# Swapping side chains on a minibinder for Vibrio prepilin peptidase

The target is a Vibrio prepilin peptidase, possibly just one domain of it: MVNKLSALSQTLKIQAQTFDQNNPPRSKMAFDDWVFNHSHRALTPYFSEIEHNIAELARCVDLQQVEEVEYLGEIVENQLSAVIKLLHNPVALYQAKPTTTLYDELHQLKVWEARLTALVSTKRQEFHRFGRTPHAESALLATEQRLMRCQRAIEQLKKKLPQREENREQQHDAKDDEYEQ

The starting design is a 69-residue minibinder: MSRNLSPRGRRQRRIERRLRDLIGLLEIAGEATPVFEALSQGDDSDEEMIAQRDVWEQTQEWRREKAAA

The site is largely helical. The binder's first helix lays Ile15, Leu19, Leu22 and Leu26 along a hydrophobic strip that includes target Leu5, Leu8, Val61 and Leu80. Beside it, binder Arg14 and Arg18 pair with the target's acidic Glu70 and Glu77.

All structures and binding changes here are computed, and none is confirmed by measurement. Each variant is built on and compared with the template, the best design so far.

## p.Arg13Leu

Binder Arg13 sits in the first helix and has no lasting contact with the target. For the p.Arg13Leu variant, the predicted strength of binding persists. The pose shifts, but leucine finds no partner either, which probably explains the indifference. The template keeps arginine.

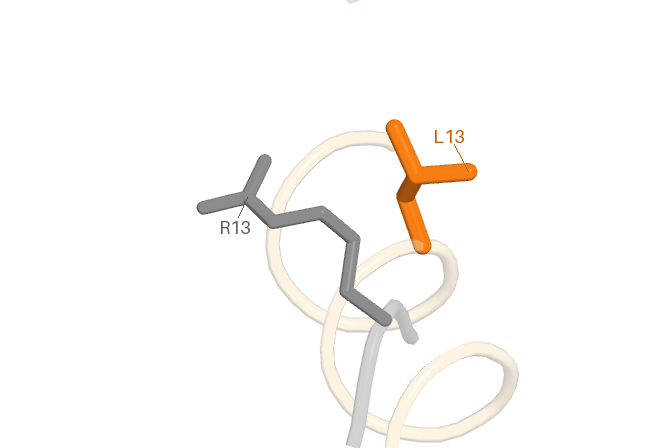
The p.Arg13Leu swap, old side chain in gray and new in orange, with no target residue (blue in other close-ups) near enough to draw. Each close-up shows one of several predicted models, with close polar atoms joined by dashes; some don't hold up in repeat predictions, and the text doesn't count them.

## p.Gly30Ile, p.Pro34Tyr and p.Arg53Phe

Consider p.Gly30Ile and p.Pro34Tyr in the first helix, with p.Arg53Phe in the second. Of the old residues, only Pro34 has a steady partner, target His88. Relative to the template, predicted affinity is raised greatly.

In a shifted pose, binder Ile30 nestles among target Leu8, Thr11, Leu12 and Gln15, hydrogen-bonding to the last through its backbone. Binder Phe53 meets target Trp112, Arg146, Arg149 and Cys150, while Tyr34 only grazes the surface. Binder Asp46 also gains a salt bridge to target Arg115. Newly buried hydrophobic surface on both helices is the likely benefit, though no single swap can take the credit. This becomes the template.

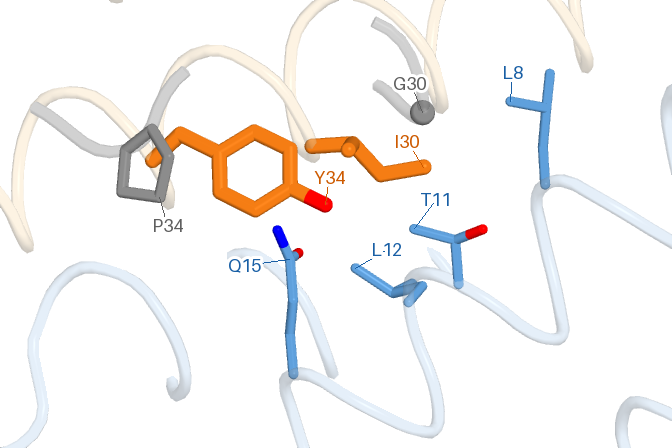
The p.Gly30Ile and p.Pro34Tyr swaps with target Leu8, Thr11, Leu12 and Gln15.

## p.Leu25Arg, p.Tyr34Gln and p.Phe53Tyr

Binder Leu25 rests on target Ile84, Tyr34 brushes target Thr11 and Gln15, and Phe53 occupies the patch around target Trp112. Introduce p.Leu25Arg, p.Tyr34Gln and p.Phe53Tyr and what you get is a decline in predicted binding.

The pose moves, and the new Arg25 forms a salt bridge with target Glu77 while binder Arg18 loses its own. Binder Tyr53 hydrogen-bonds to the backbone of target Cys150, and Gln34 skims target His88. The arginines may be competing for one partner, at the cost of a hydrophobic contact.

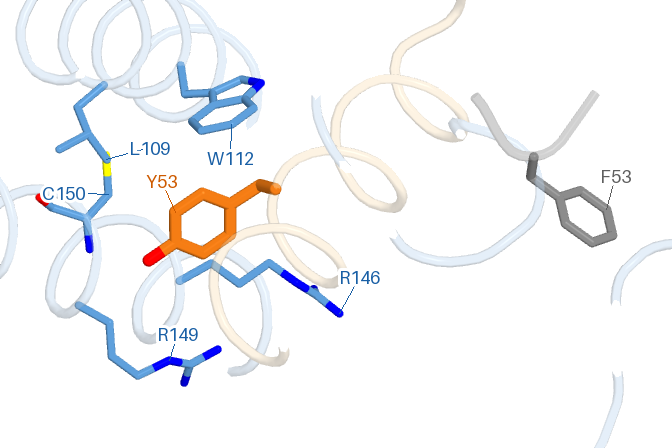
The p.Phe53Tyr swap with target Leu109, Trp112, Arg146, Arg149 and Cys150.

## p.Thr59Ala

Thr59, in the binder's second helix, has no regular target partner. For the p.Thr59Ala variant, the modelled strength of binding grows. Alanine only just reaches target Ile84, so contacts explain little, but its greater preference for helices may help. The swap joins the template.

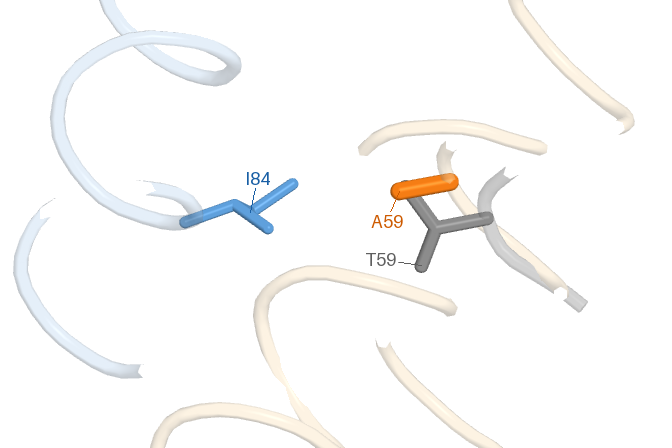
The p.Thr59Ala swap beside target Ile84.

## p.Leu19Glu, p.Leu25Val and p.Leu26Lys

Consider p.Leu19Glu, p.Leu25Val and p.Leu26Lys. Binder Leu19 covers target Met1 and Val61, Leu25 lies on target Glu77, Leu80 and Ile84, and Leu26 reaches target Leu5, Leu8, Ile54 and Leu80. Computed affinity is lowered sharply.

Binder Glu19 retains only target Met1, the other new side chains make glancing contact, and the pose shifts. Charged groups are costly to remove from water, so they probably suit this oily strip poorly. The template stands.

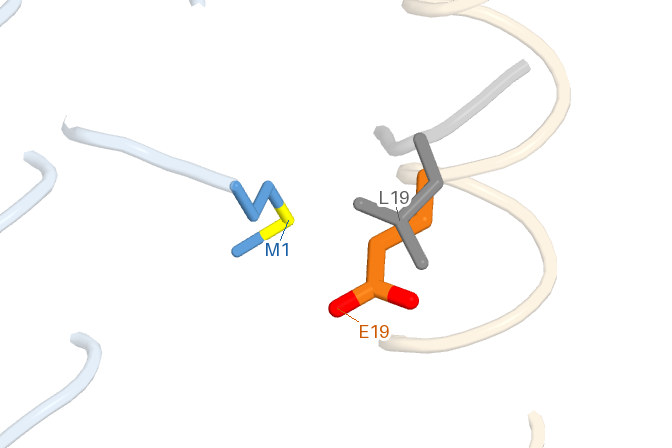
The p.Leu19Glu swap beside target Met1.

## p.Gln41Arg

Binder Gln41, late in the first helix, lightly touches target Asn22 and Asn23. Introduce p.Gln41Arg and you get no real shift in predicted binding. Arginine settles against target Asn22, but binder Ile30 loses its hydrogen bond to target Gln15. Small gains and losses may cancel, and the template keeps glutamine.

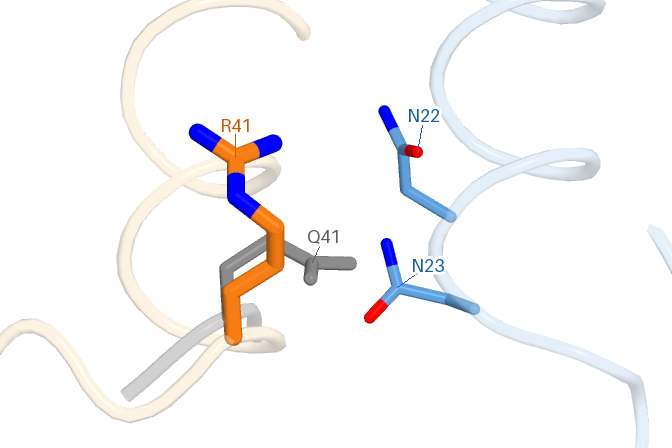
The p.Gln41Arg swap with target Asn22 and Asn23.

## p.Arg18Ala

Binder Arg18 stretches across target Val69 and Gly73, hydrogen-bonds to the backbone of target Glu70, and forms salt bridges with target Glu74 and Glu77. For the p.Arg18Ala variant, the expected strength of binding shrinks dramatically.

Alanine is left faintly touching target Val69. Because this swap comes alone, it shows that the position matters, most likely because arginine supplies both a long stem for packing and a positive tip for the acidic patch. Arginine stays.

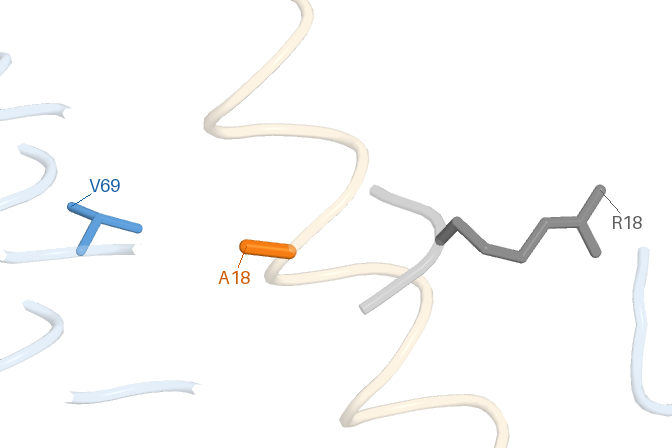
The p.Arg18Ala swap beside target Val69.

## p.Tyr34Arg, p.Ser40Ala and p.Gln41Arg

Consider p.Tyr34Arg, p.Ser40Ala and p.Gln41Arg. Binder Tyr34 grazes target Gln15, Ser40 hydrogen-bonds to target Asn23, and Gln41 skims target Asn22 and Asn23. Relative to the template, predicted affinity is raised.

Binder Arg34 still only grazes target Gln15, Ala40 brushes target Phe19 and Asn23, and Arg41 has no stable partner. These contacts do not explain the gain. Since p.Gln41Arg was neutral alone, the other swaps or the combination probably matter, perhaps by steadying the helix. All three enter the template.

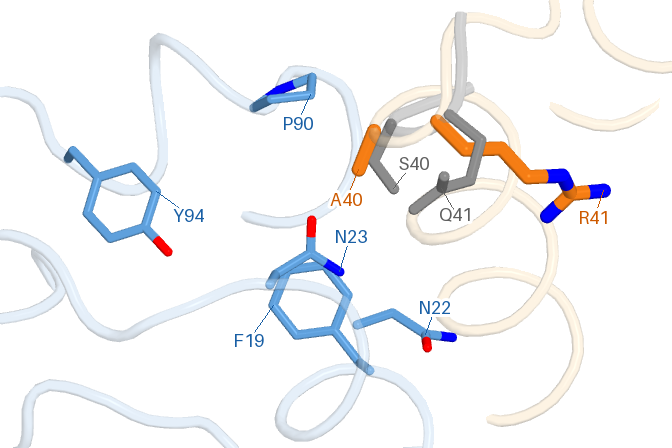
The p.Ser40Ala and p.Gln41Arg swaps with target Phe19, Asn22, Asn23, Pro90 and Tyr94.

## p.Leu26Ala, p.Glu31Ala and p.Phe36Ser

Binder Leu26 sits in the hydrophobic strip, Glu31 has no steady partner, and Phe36 fits among target Phe19, Leu87, Pro90 and Leu93. Introduce p.Leu26Ala, p.Glu31Ala and p.Phe36Ser and the result is a decline in modelled binding.

Binder Ala26 reaches only target Leu8, Ser36 hardly meets target Leu87, and Ala31 stays unengaged. The smaller side chains probably leave both hydrophobic pockets underfilled. None of the swaps is kept.

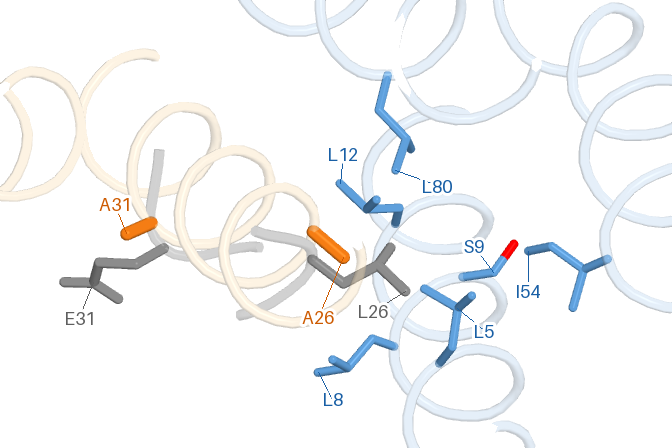
The p.Leu26Ala and p.Glu31Ala swaps with target Leu5, Leu8, Ser9, Leu12, Ile54 and Leu80.

## p.Ile28Val, p.Asp46Leu and p.Gln52Leu

Binder Ile28 leans on target Ile84. In the second helix, Asp46 pairs with target Arg115 and touches target Leu119, while Gln52 hydrogen-bonds to target Trp112. For the variant with p.Ile28Val, p.Asp46Leu and p.Gln52Leu, predicted binding strength shrinks greatly.

The packing survives, and binder Leu52 even adds target His88, but the salt bridge and hydrogen bond are gone. This suggests that extra hydrophobic surface cannot replace well-matched polar groups here. The template is unchanged.

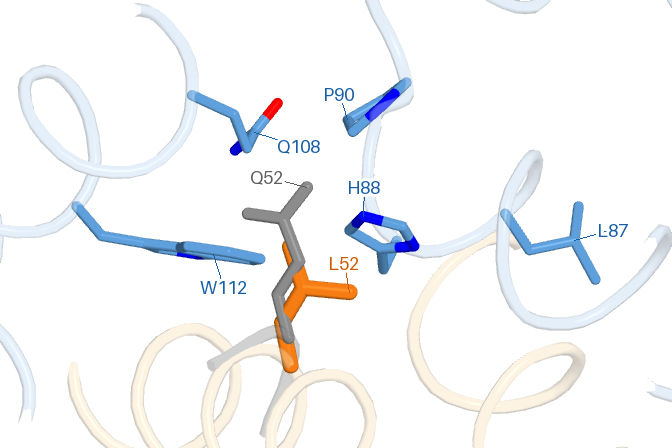
The p.Gln52Leu swap with target Leu87, His88, Pro90, Gln108 and Trp112.

## p.Leu22Arg, p.Asp54Tyr and p.Trp62Arg

Consider p.Leu22Arg, p.Asp54Tyr and p.Trp62Arg. Binder Leu22 is surrounded by target Leu5, Leu57, Gly73, Val76 and Glu77. Binder Asp54 forms a salt bridge with target Arg146, and Trp62 lies against target Glu77. Predicted affinity is lowered severely.

The variant cannot be placed reliably on the target, so its contacts are unknown. Forcing a charge into the mostly hydrophobic pocket around binder position 22 is a plausible cause, but either of the other swaps could contribute. The template stands.

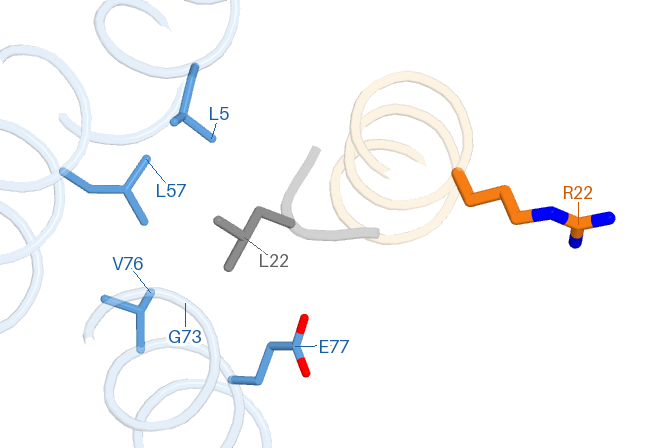
The p.Leu22Arg swap, overlaid on the template's pose, with target Leu5, Leu57, Gly73, Val76 and Glu77.

## p.Arg11Gln, p.Arg18Lys and p.Leu26Lys

Binder Arg11 touches target Val66, while binder Arg18 spans the acidic patch and Leu26 fills its hydrophobic pocket. Introduce p.Arg11Gln, p.Arg18Lys and p.Leu26Lys and what you get is weaker computed binding.

Binder Gln11 keeps its contact, and Lys18 keeps the salt bridges but loses the hydrogen bond to the backbone of target Glu70. Binder Lys26 threads between the target's leucines, hydrogen-bonding to target Ser9 and pairing with target Glu51. Those new bonds may not repay the cost of burying a charge. The swaps are dropped.

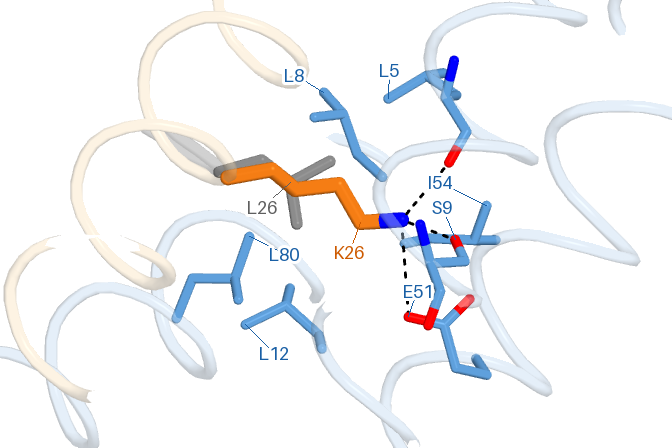
The p.Leu26Lys swap with target Leu5, Leu8, Ser9, Leu12, Glu51, Ile54 and Leu80.

## p.Ile15Phe, p.Leu26Gln and p.Phe36Tyr

Binder Ile15 fits against target Val61, Gln64 and Val66, while binder Leu26 and Phe36 occupy pockets farther along the helix. For the variant with p.Ile15Phe, p.Leu26Gln and p.Phe36Tyr, predicted binding strength shrinks steeply.

The pose changes, binder Phe15 and Tyr36 have no lasting contacts, and Gln26 holds only target Leu8. Added bulk and polarity probably keep the helix from seating as before. Nothing carries forward.

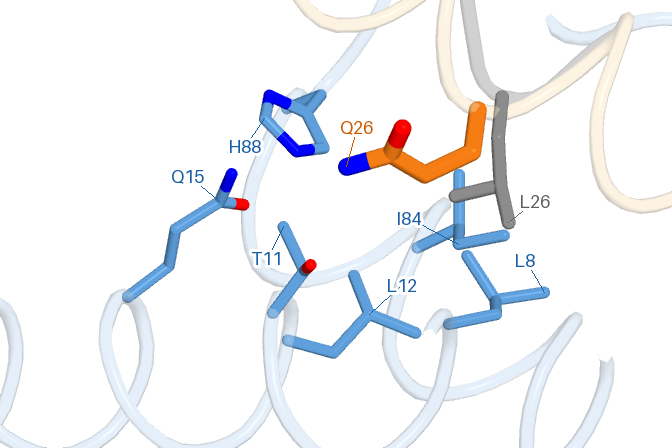
The p.Leu26Gln swap with target Leu8, Thr11, Leu12, Gln15, Ile84 and His88.

## p.Glu27Tyr, p.Glu37Lys and p.Gln52Asn

Consider p.Glu27Tyr, p.Glu37Lys and p.Gln52Asn. Binder Glu27 pairs with target Lys4 and touches target Leu8. Binder Glu37 lies on target Phe19 and hydrogen-bonds to target Asn22, as binder Gln52 does to target Trp112. Expected affinity is lowered by a wide margin.

Binder Tyr27 keeps only target Leu8, Lys37 disengages, and the shorter Asn52 scarcely reaches target Trp112. Each swap removes a polar interaction, and the losses likely add up. The template stays.

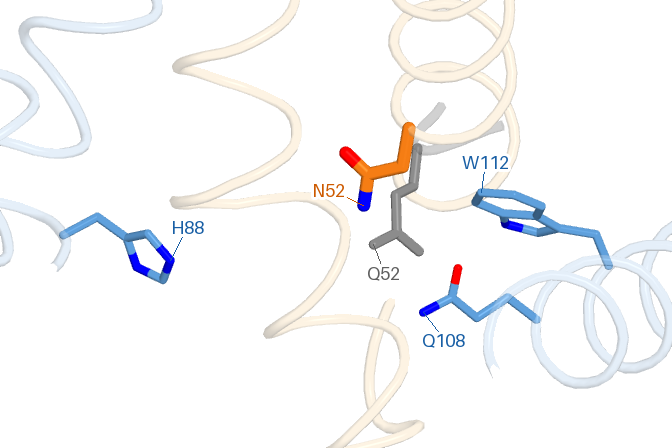
The p.Gln52Asn swap with target His88, Gln108 and Trp112.

## p.Ala29Leu, p.Glu37Ile and p.Glu57Asn

Binder Ala29 touches target Ile84, Glu37 engages target Phe19 and Asn22, and Glu57 forms a salt bridge with target Arg149. Introduce p.Ala29Leu, p.Glu37Ile and p.Glu57Asn and you get a decline in predicted binding.

Binder Leu29 extends to target Leu12, Phe47, Leu80 and Val83, and Ile37 lies on target Thr18 and Phe19. However, the hydrogen bond to target Asn22 and the salt bridge to target Arg149 disappear, which may outweigh the extra packing. The swaps are not kept.

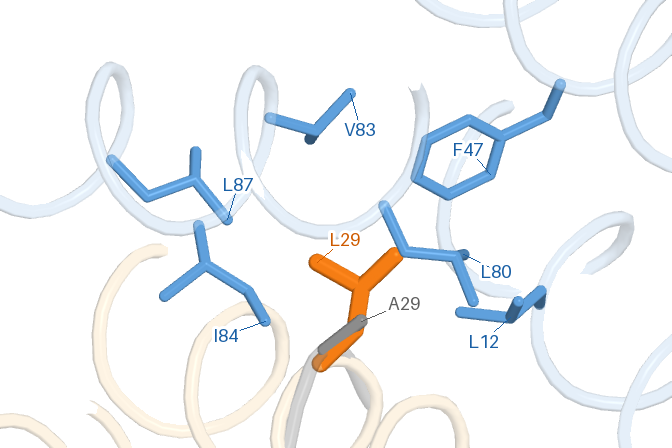
The p.Ala29Leu swap with target Leu12, Phe47, Leu80, Val83, Ile84 and Leu87.

## p.Arg20Leu

Arg20, in the binder's first helix, rests against target Met1. For the p.Arg20Leu variant, modelled binding strength persists. Leucine makes the same contact, suggesting that it needs no charge. The template retains arginine.

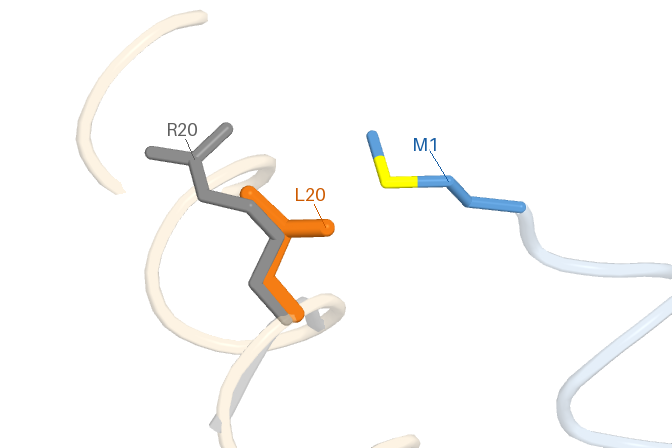
The p.Arg20Leu swap beside target Met1.

## p.Ile15Val

Consider p.Ile15Val, which trims the binder side chain facing target Val61, Gln64 and Val66. Predicted affinity is neither raised nor lowered appreciably.

Valine sits against target Val61, Val66 and Val69. Binder Arg11 gains a salt bridge to target Glu67 as binder Arg14 loses its bridge to target Glu70. A smaller branched side chain seems adequate, but the template keeps isoleucine.

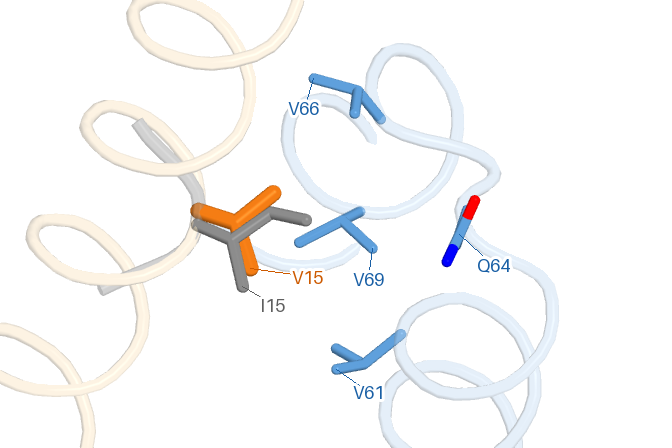
The p.Ile15Val swap with target Val61, Gln64, Val66 and Val69.

## What this target wants from a binder

The best design carries p.Gly30Ile, p.Pro34Arg, p.Ser40Ala, p.Gln41Arg, p.Arg53Phe and p.Thr59Ala. It is predicted to bind far better than the starting design, with a confidently modelled interface.

Its sequence is: MSRNLSPRGRRQRRIERRLRDLIGLLEIAIEATRVFEALARGDDSDEEMIAQFDVWEQAQEWRREKAAA

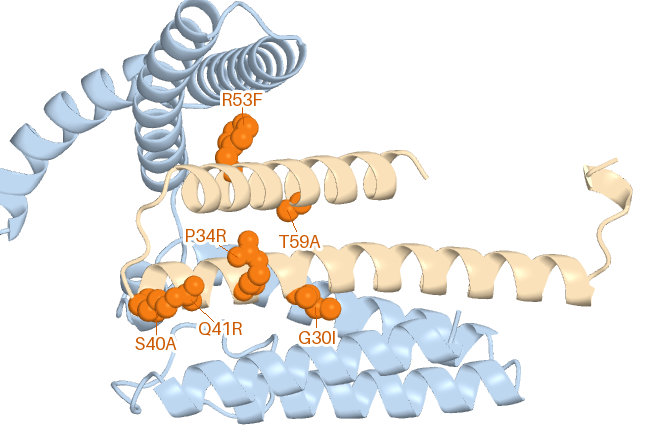
The final complex, target in pale blue and binder in pale orange, with side chains that differ from the start as orange spheres.

The predictions favor a continuous hydrophobic face on the binder's first helix, with aliphatic side chains at positions 15, 19, 22, 25, 26 and 30 and phenylalanine at 36. Beside that face, binder Arg18 answers target Glu74 and Glu77, and it has the clearest support from a single swap.

On the second helix, they favor binder Phe53 against target Trp112, with binder Gln52 supplying a hydrogen bond. Acidic residues at binder positions 46, 54 and 57 match target Arg115, Arg146 and Arg149. Alanine is preferred to threonine at binder position 59, while positions 13, 20 and 41 tolerate the swaps tried.

The predictions disfavor charged, polar or undersized replacements for binder Leu26, and the loss of polar partners such as binder Glu27, Glu37, Asp46 and Gln52, although these lessons come from combined swaps. The favored binder fills the hydrophobic pockets while keeping the salt bridges and hydrogen bonds around them.